Student: What is the target?

Tutor: It is a spore coat protein U/FanG domain-containing protein from Sphingomonadaceae, possibly just one domain of it. The binder is a nanobody, and its site spans several strands and neighbouring loops. All structures and binding outcomes here are computed predictions, not laboratory measurements.

Student: The target sequence is: MAETSRTFRVGAVIANGCAVSAETGGSWGSIDLGSVNGVDGGAAQGSLVTAVAAGLQIDCTPGMSVTLTADNGTQPANGVRQLVHATRPADRLPYQLFANGSQTPWTSQAIALAFPIGTSRLSVPVQARAVVQRGVAAGRYSDVVRITVTW

The starting nanobody is: QVQLVESGGSLVQPGGSLRLSCAASGRTSSTYAMGWFRQAPGKEREFVAAILLVNDAANYADSAKGRFTLSRDNTKNTVYLQMNSLKPDDTAVYYCAASRSHIITNPPDQFDYWGQGTQVTVSS

Structure prediction before any mutation:
């Protein structure tokens, strides 16, 4: 029995990296605090919803860690994030962000994500909370928060 | 369950150095971060530093940056806090903490296991 064989090499390089899912235009998603009766005021809260997850979804090569930071929004006052009335820019509502179920507001502290072997996807729940005082002007209030991912 | 035992706290003069140790035992395979908090009399417990066990990346409170260094010995499940250039404001009970979460923030409610603490006193 006779035979002959030849070989050729097949190879690839897998680089470390991260990917973040975003909506068209680079937005991750939104938090809707709902409606509050301006006469009575009250507490409002909502959770981040994205196109792919309930939370900030981050995919990274296993074995990495990354950090997330959040800015103070577009028009903070005295270091506190503000929702701004759509047509009356002097009318504002303070609000806070909370990450990963913490009861301590997410301000300038970094959130670390660890991707052990076997883990390539993590989601960070984010919640916003506001207390609306009696007598605030009716209308739509909004803000934009920039999240920075560093690895 | 994970048990954490701190050691190394003592009295030291300003400008001095100490190394704190935290030994972890029990079901440590699902612990993804270890760190240090401190509590001075009359104050709330505050974050000092934490290390991610996947790659030993460390994060420090502003008060600790440049003076304190975290490290660990993976073979002993032990984390060390090297504290240099100690100041009277560093006087506190230092607590070791560990988290089962891959998502680590600095608030104490993000840590699942706690040691009993070790006293560090900085005074002349």
């Amino acid at each position: 029995m006779a035979e002959t064989s030849r070989t050729f090499r097949v190879g690839a390089v897998i680089a470390n990296g991260c990917a973040v899912s975003a909506e068209t235009g680079g937005s991750w998603g939104s938090i809707d605090l709902g409606s509050v009766n301006g006469v009575d005021g009250g507490a409002a809260q909502g959770s981040l919803v994205t196109a792919v997850a309930a939370g900030l979804q981050i995919d990274c090569t296993p074995g990495m860690s990354v950090t997330l930071t959040a800015d103070n929004g577009t028009q903070p006052a005295n270091g506190v994030r503000q929702l701004v009335h759509a047509t009356r820019p002097a009318d504002r509502l303070p609000y806070q962000l909370f990450a990963n179920g913490s009861q301590t507001p997410w301000t300038s502290q970094a959130i670390a994500l660890a991707f052990p072997i076997g883990t390539s996807r993590l989601s960070v729940p984010v919640q916003a909370r506001a207390v609306v005082q009696r007598g605030v002007a009716a209308g739509r209030y909004s803000d934009v928060v920039r999240i920075t991912v560093t690895w | 369950q994970v048990q954490l035992v701190e050691s190394g706290g003592s009295l030291v003069q300003p400008g001095g150095s100490l190394r704190l140790s935290c030994a972890a035992s029990g079901r440590t395979s699902s612990t993804y971060a270890m760190g240090w908090f401190r509590q001075a009399p009359g104050k709330e417990r505050e974050f000092v530093a934490a290390i991610l066990l996947v790659n030993d990346a460390a994060n420090y409170a502003d008060s600790a940056k440049g003076r304190f260094t975290l490290s660990r010995d993976n073979t002993k499940n032990t984390v060390y806090l090297q504290m240099n250039s100690l100041k009277p404001d560093d006087t506190a009970v230092y607590y070791c903490a560990a988290s089962r979460s891959h998502i680590i923030t600095n608030p104490p409610d993000q840590f699942d296991y706690w040691g009993q603490g070790t006293q560090v006193t900085v005074s002349s």

How do they meet?

Tutor: Numbering runs sequentially along each chain, with no antibody scheme. The nanobody's CDR3 lies along the target strand from I111 to A114 and reaches the loop from N100 to T104. CDR2 sits by the target's G63, S65 and A112, and CDR1 by its P116. Every edit is in the binder and is compared with the parent sequence, the best design so far.

Student: In CDR3, T105 packs against the target's I111. What happens to affinity with T105L?

Tutor: Predicted affinity rises. Leucine keeps the contact with I111 and also reaches the target's A99 and N100. A longer, nonpolar side chain probably covers this patch better than threonine does. T105L joins the parent sequence.

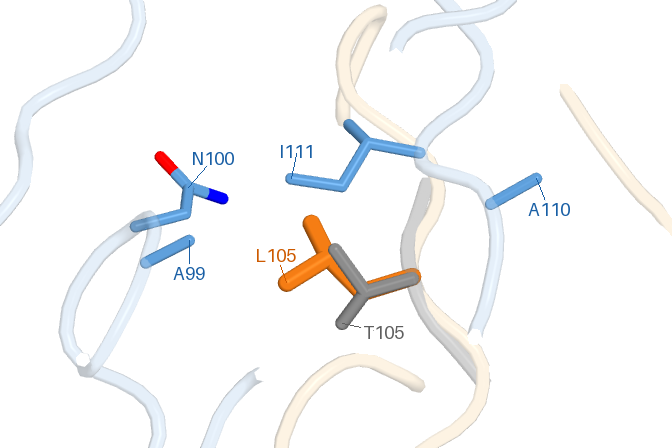
T105L beside the target's A99, N100, A110 and I111, with the old side chain gray, the new one orange and target residues blue. Here and below, any dashes link polar atoms that lie close in one sampled model; a bond that most other predictions lack is treated as absent in the text.

Student: Y32 in CDR1 rests on the target's P116. Does Y32F reduce binding?

Tutor: No, predicted binding holds. Phenylalanine only grazes P116, which suggests that neither the hydroxyl nor close packing here contributes much. The parent sequence keeps Y32.

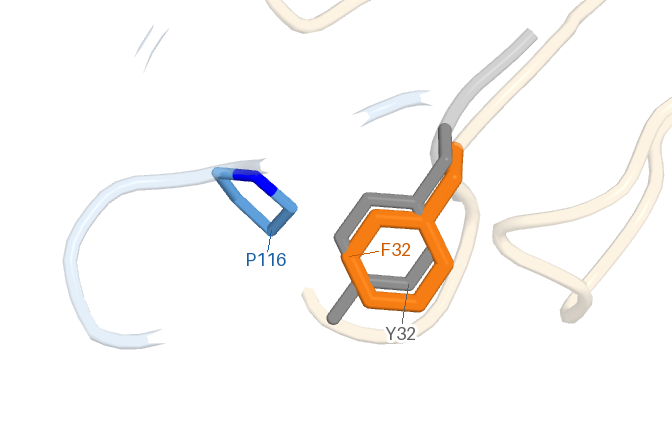
Y32F beside the target's P116.

Student: Q110 in CDR3 hydrogen-bonds to the target's N100, including its backbone, and packs against the target's S102. How does Q110N look for binding?

Tutor: Poor; modelled binding deteriorates. Asparagine hardly reaches N100. It has the same amide on a side chain one carbon shorter, so it probably cannot place that group where the hydrogen bonds form. Q110 stays.

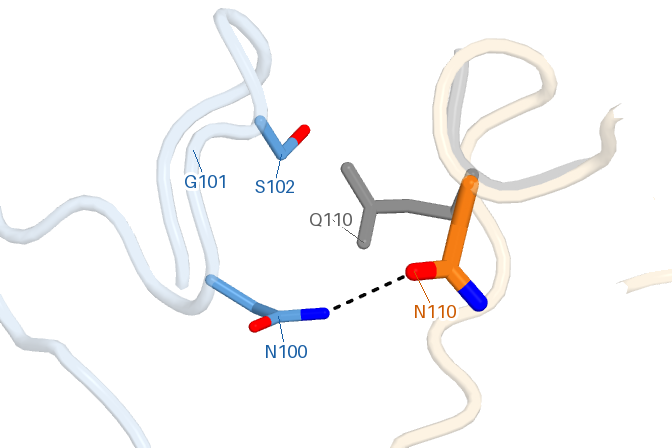
Q110N by the target's N100, G101 and S102.

Student: The binder's S101, also in CDR3, just brushes the target's N100. True or false: S101A changes binding very little.

Tutor: False; predicted binding deteriorates, so S101 stays. Alanine makes no lasting contact with the target, but losing so faint a touch hardly explains the result. The serine hydroxyl may help shape CDR3.

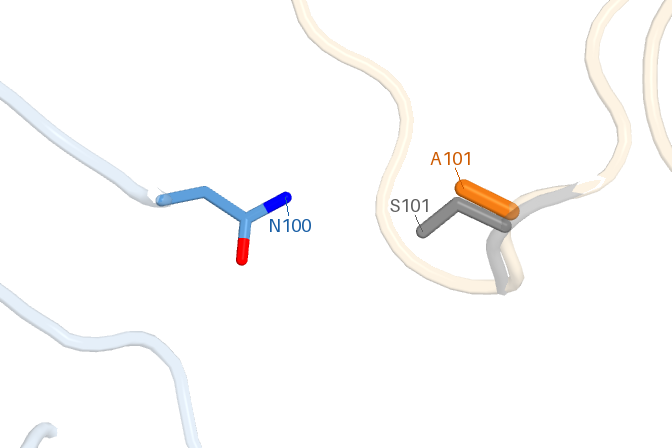
S101A near the target's N100.

Student: Back to the binder's Q110, with its hydrogen bonds to the target's N100. Is Q110Y a gain, a loss or neutral?

Tutor: A large predicted loss. The nanobody has no reliable placement on the target, so there are no new contacts to describe. A bulky, rigid ring presumably cannot stand in for the amide against this loop. The edit is dropped.

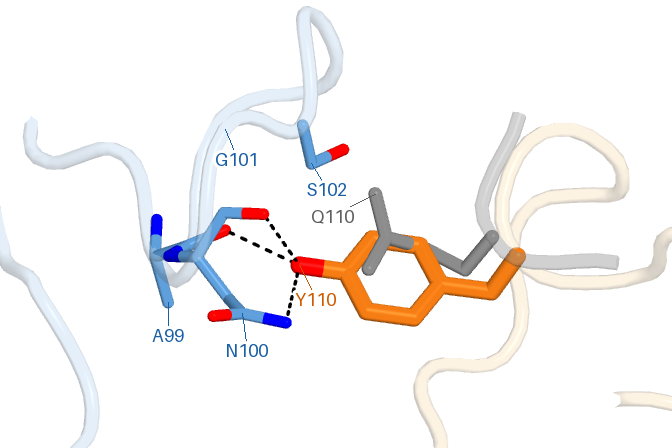
Q110Y with the target's A99, N100, G101 and S102.

Student: Next door, the binder's D109 packs against the target's S102 and hydrogen-bonds to it and to the backbone of Q103. What does D109H do to binding?

Tutor: It greatly weakens predicted binding, and the arrangement of the complex becomes uncertain. Aspartate's compact carboxylate is well suited to accepting hydrogen bonds from a serine and a backbone NH. Histidine is larger and lacks the negative charge, so it probably cannot reproduce that fit. D109 stays.

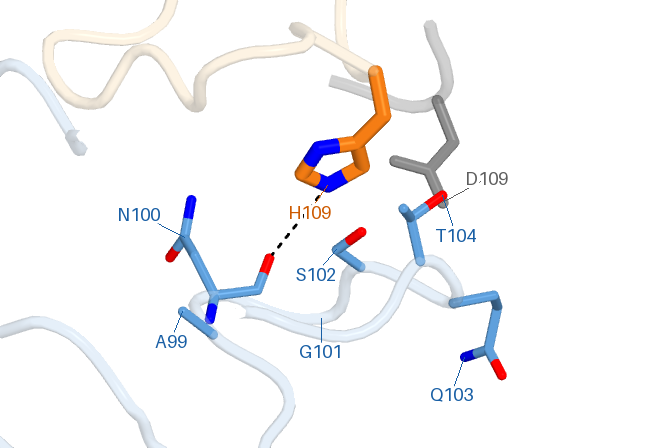
D109H against the target's A99 to T104, including S102 and Q103.

Student: What happens to affinity if the binder's Q110, lying against the target's N100 and S102, is edited with Q110R?

Tutor: Predicted affinity falls steeply, and no dependable binding position emerges. Glutamine both donates and accepts hydrogen bonds, whereas arginine's side chain only donates and is longer and positively charged. Any of those differences could spoil the match, and the parent sequence is unchanged.

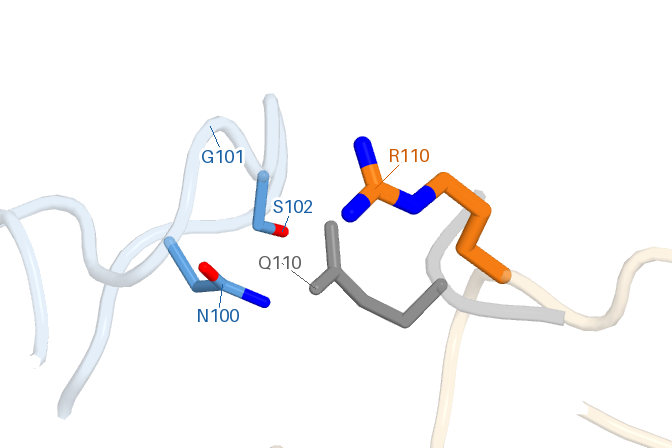
Q110R by the target's N100, G101 and S102.

Student: Q110G removes the side chain that bonds to the target's N100 altogether. Does it reduce binding?

Tutor: Yes, it reduces predicted binding, though less than tyrosine or arginine does. Glycine has no persistent contact with the target. Together, these variants suggest that a short residue forfeits the hydrogen bonds, while a large one also gets in the way. Q110 is retained.

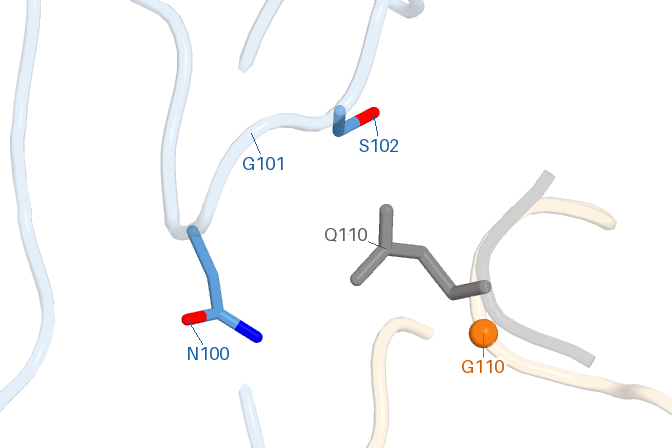
Q110G by the target's N100, G101 and S102.

Student: L52 in CDR2 packs on the target's A112. H102 in CDR3 pairs backbone to backbone with the target's A114 and lies against P116 and L122. How does L52Y+H102I look?

Tutor: Very poor; modelled binding deteriorates sharply, leaving no trustworthy pose. Tyrosine could bring a hydroxyl into a tight space, or branched isoleucine could disturb the strand pairing. Because they come together, neither can be singled out, and neither is kept.

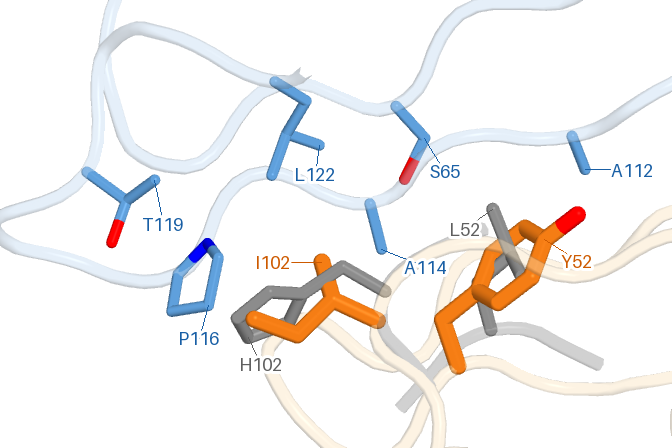
L52Y+H102I with the target's S65, A112, A114, P116, T119 and L122.

Student: V54 in CDR2 touches the target's G63, A114 and P116, while I103 in CDR3 packs against its N100, L113 and V124. True or false: V54Y+I103N changes binding very little.

Tutor: False; predicted binding is far worse, and where the nanobody sits is unclear. Asparagine is a polar replacement for a side chain facing leucine and valine, and tyrosine may be too large for V54's place. Either or both could be responsible. Both edits are discarded.

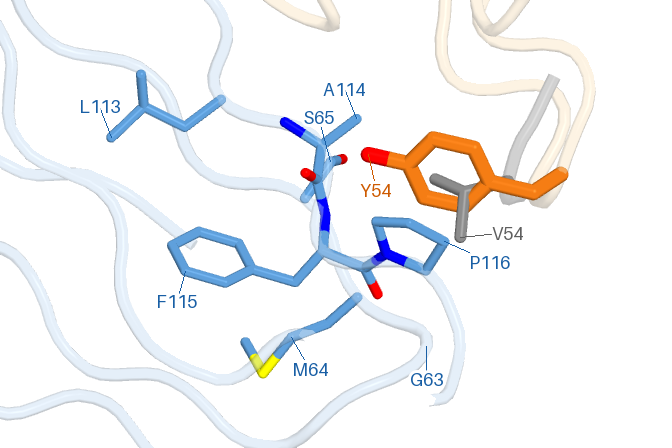
V54Y, laid onto the earlier design's pose, near the target's G63, S65, A114 and P116.

Student: Take the binder's L52 again, resting on the target's A112. Label L52F as gain, loss or neutral.

Tutor: A predicted gain. The ring extends across the target's A112, L113 and A114, and small alanines plausibly leave room for a flat, nonpolar face to lie on the strand. Nearby, the binder's N55 gains a hydrogen bond to the backbone of the target's G63. The binder's V54 loses its packing on G63 and A114, as does Y32 on P116, so the trade appears worthwhile. L52F joins T105L in the parent sequence.

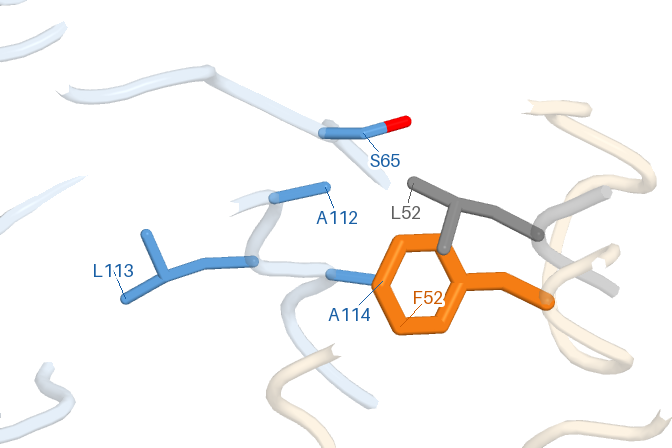
L52F with the target's S65, A112, L113 and A114.

Student: P107 in CDR3 packs against the target's T104. What does P107L do to binding?

Tutor: It weakens predicted binding. Leucine still touches T104 and adds the target's Q109, and the binder's I103 and L105 gain packing too. However, the binder's H102 loses the target's L122, and its Q110 stops packing on the target's S102. The larger side chain may nudge CDR3 out of position, so more contact need not mean a better fit. P107L is not kept.

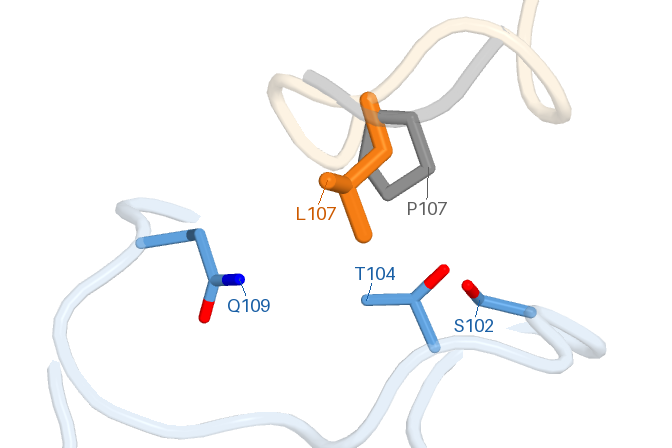
P107L near the target's S102, T104 and Q109.

Student: The binder's I104, in CDR3, pairs through its backbone with the target's A112. What happens to affinity with I104Q?

Tutor: Predicted affinity falls. The backbone hydrogen bond survives, and the binder's I103 even gains packing on the target's V124, so the contacts do not explain the drop. Perhaps flexible, polar glutamine supports the strand shape less well than isoleucine. The parent sequence stays as it is.

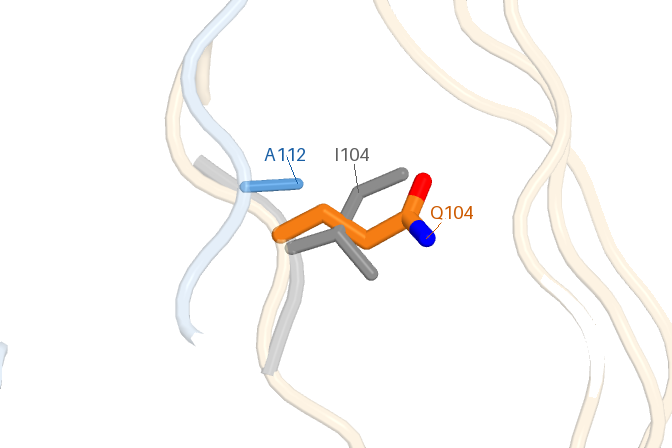
I104Q beside the target's A112.

Student: In CDR2, F52 covers the target's A112, L113 and A114, and N55 hydrogen-bonds to its S65 and the backbone of G63. Does F52Y+N55K reduce binding?

Tutor: Yes, predicted binding drops a long way. Tyrosine touches only A112, and lysine leans on S65 without asparagine's hydrogen bonds. The binder's Y32 and I103 pick up packing on the target's P116 and V124, respectively, apparently too little to compensate. Both variants containing Y52 fare badly, but each carries another edit, so tyrosine's own effect is unresolved. F52 and N55 stay.

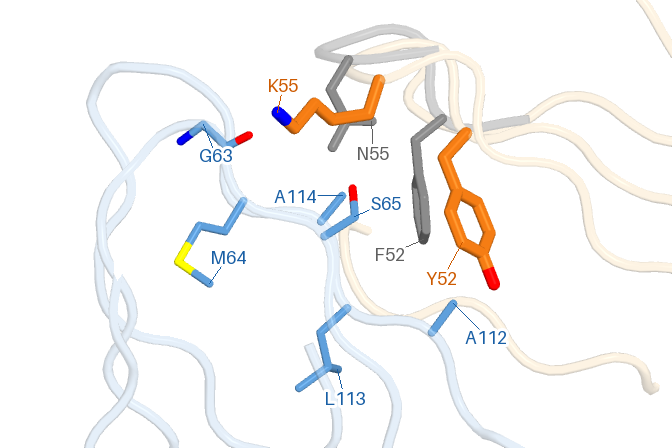
F52Y+N55K with the target's G63, S65, A112, L113 and A114.

Student: The binder's I104 has its backbone bond to the target's A112, and its P107 touches the target's T104. How does I104Y+P107A look?

Tutor: Promising: predicted binding improves. Tyrosine keeps the backbone bond and also packs on A112, while alanine still touches T104. The binder's I103 gains a backbone hydrogen bond to the target's N100 and packing on L122 and V124, though the binder's H102 loses L122. The ring may add useful cover while alanine lets the loop settle, but neither edit is tried alone, so the credit belongs to the pair. Both are carried forward.

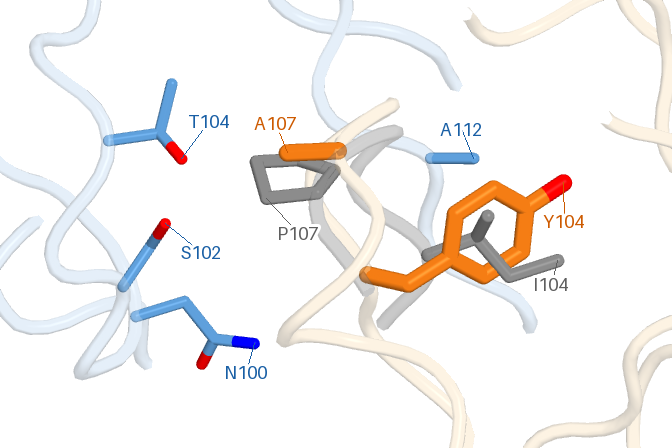
I104Y+P107A with the target's N100, S102, T104 and A112.

Student: Which design is best overall?

Tutor: The one carrying L52F+I104Y+T105L+P107A. It is predicted to bind far better than the starting nanobody, with a confidently modelled interface.

Its sequence is: QVQLVESGGSLVQPGGSLRLSCAASGRTSSTYAMGWFRQAPGKEREFVAAIFLVNDAANYADSAKGRFTLSRDNTKNTVYLQMNSLKPDDTAVYYCAASRSHIYLNAPDQFDYWGQGTQVTVSS

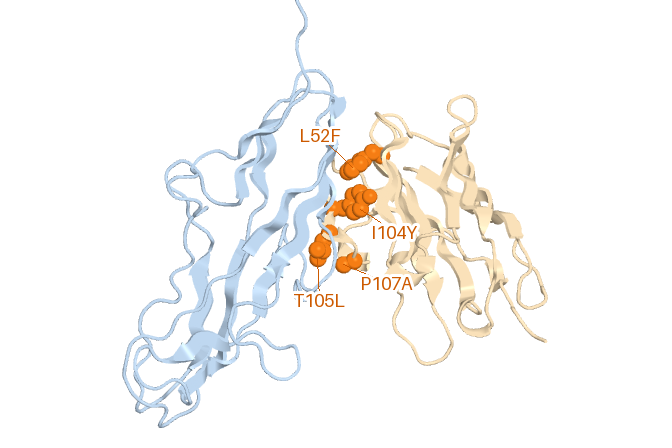
The whole final complex, with the target pale blue, the binder pale orange and side chains that differ from the start as orange spheres.

Student: So what does this target want from a binder?

Tutor: The predictions favor a CDR3 that pairs with the target's strand, with the backbones of binder H102, Y104 and N106 bonding to target A114, A112 and A110, respectively. Around that pairing they favor nonpolar packing. Binder F52 lies across target A112 to A114, and binder I103 sits against target L113, L122 and V124. Binder L105 rests on target I111 and, in this design, W106 and Q109. Tyrosine at binder position 104 and alanine at 107 are favored as a pair.

The polar contacts appear to need a precise fit. The predictions favor binder D109 and Q110 against the target's N100 to Q103 loop, and keeping the binder's S101. Binder N55 supplies hydrogen bonds to target G63 and S65, although it is never edited alone. The hydroxyl of binder Y32 seems dispensable.

In the binder, the predictions argue against shortening or enlarging Q110, and against histidine at 109, glutamine at 104 and leucine at 107. They also disfavor L52Y+H102I, V54Y+I103N and F52Y+N55K as combinations, without showing which edit in each is responsible.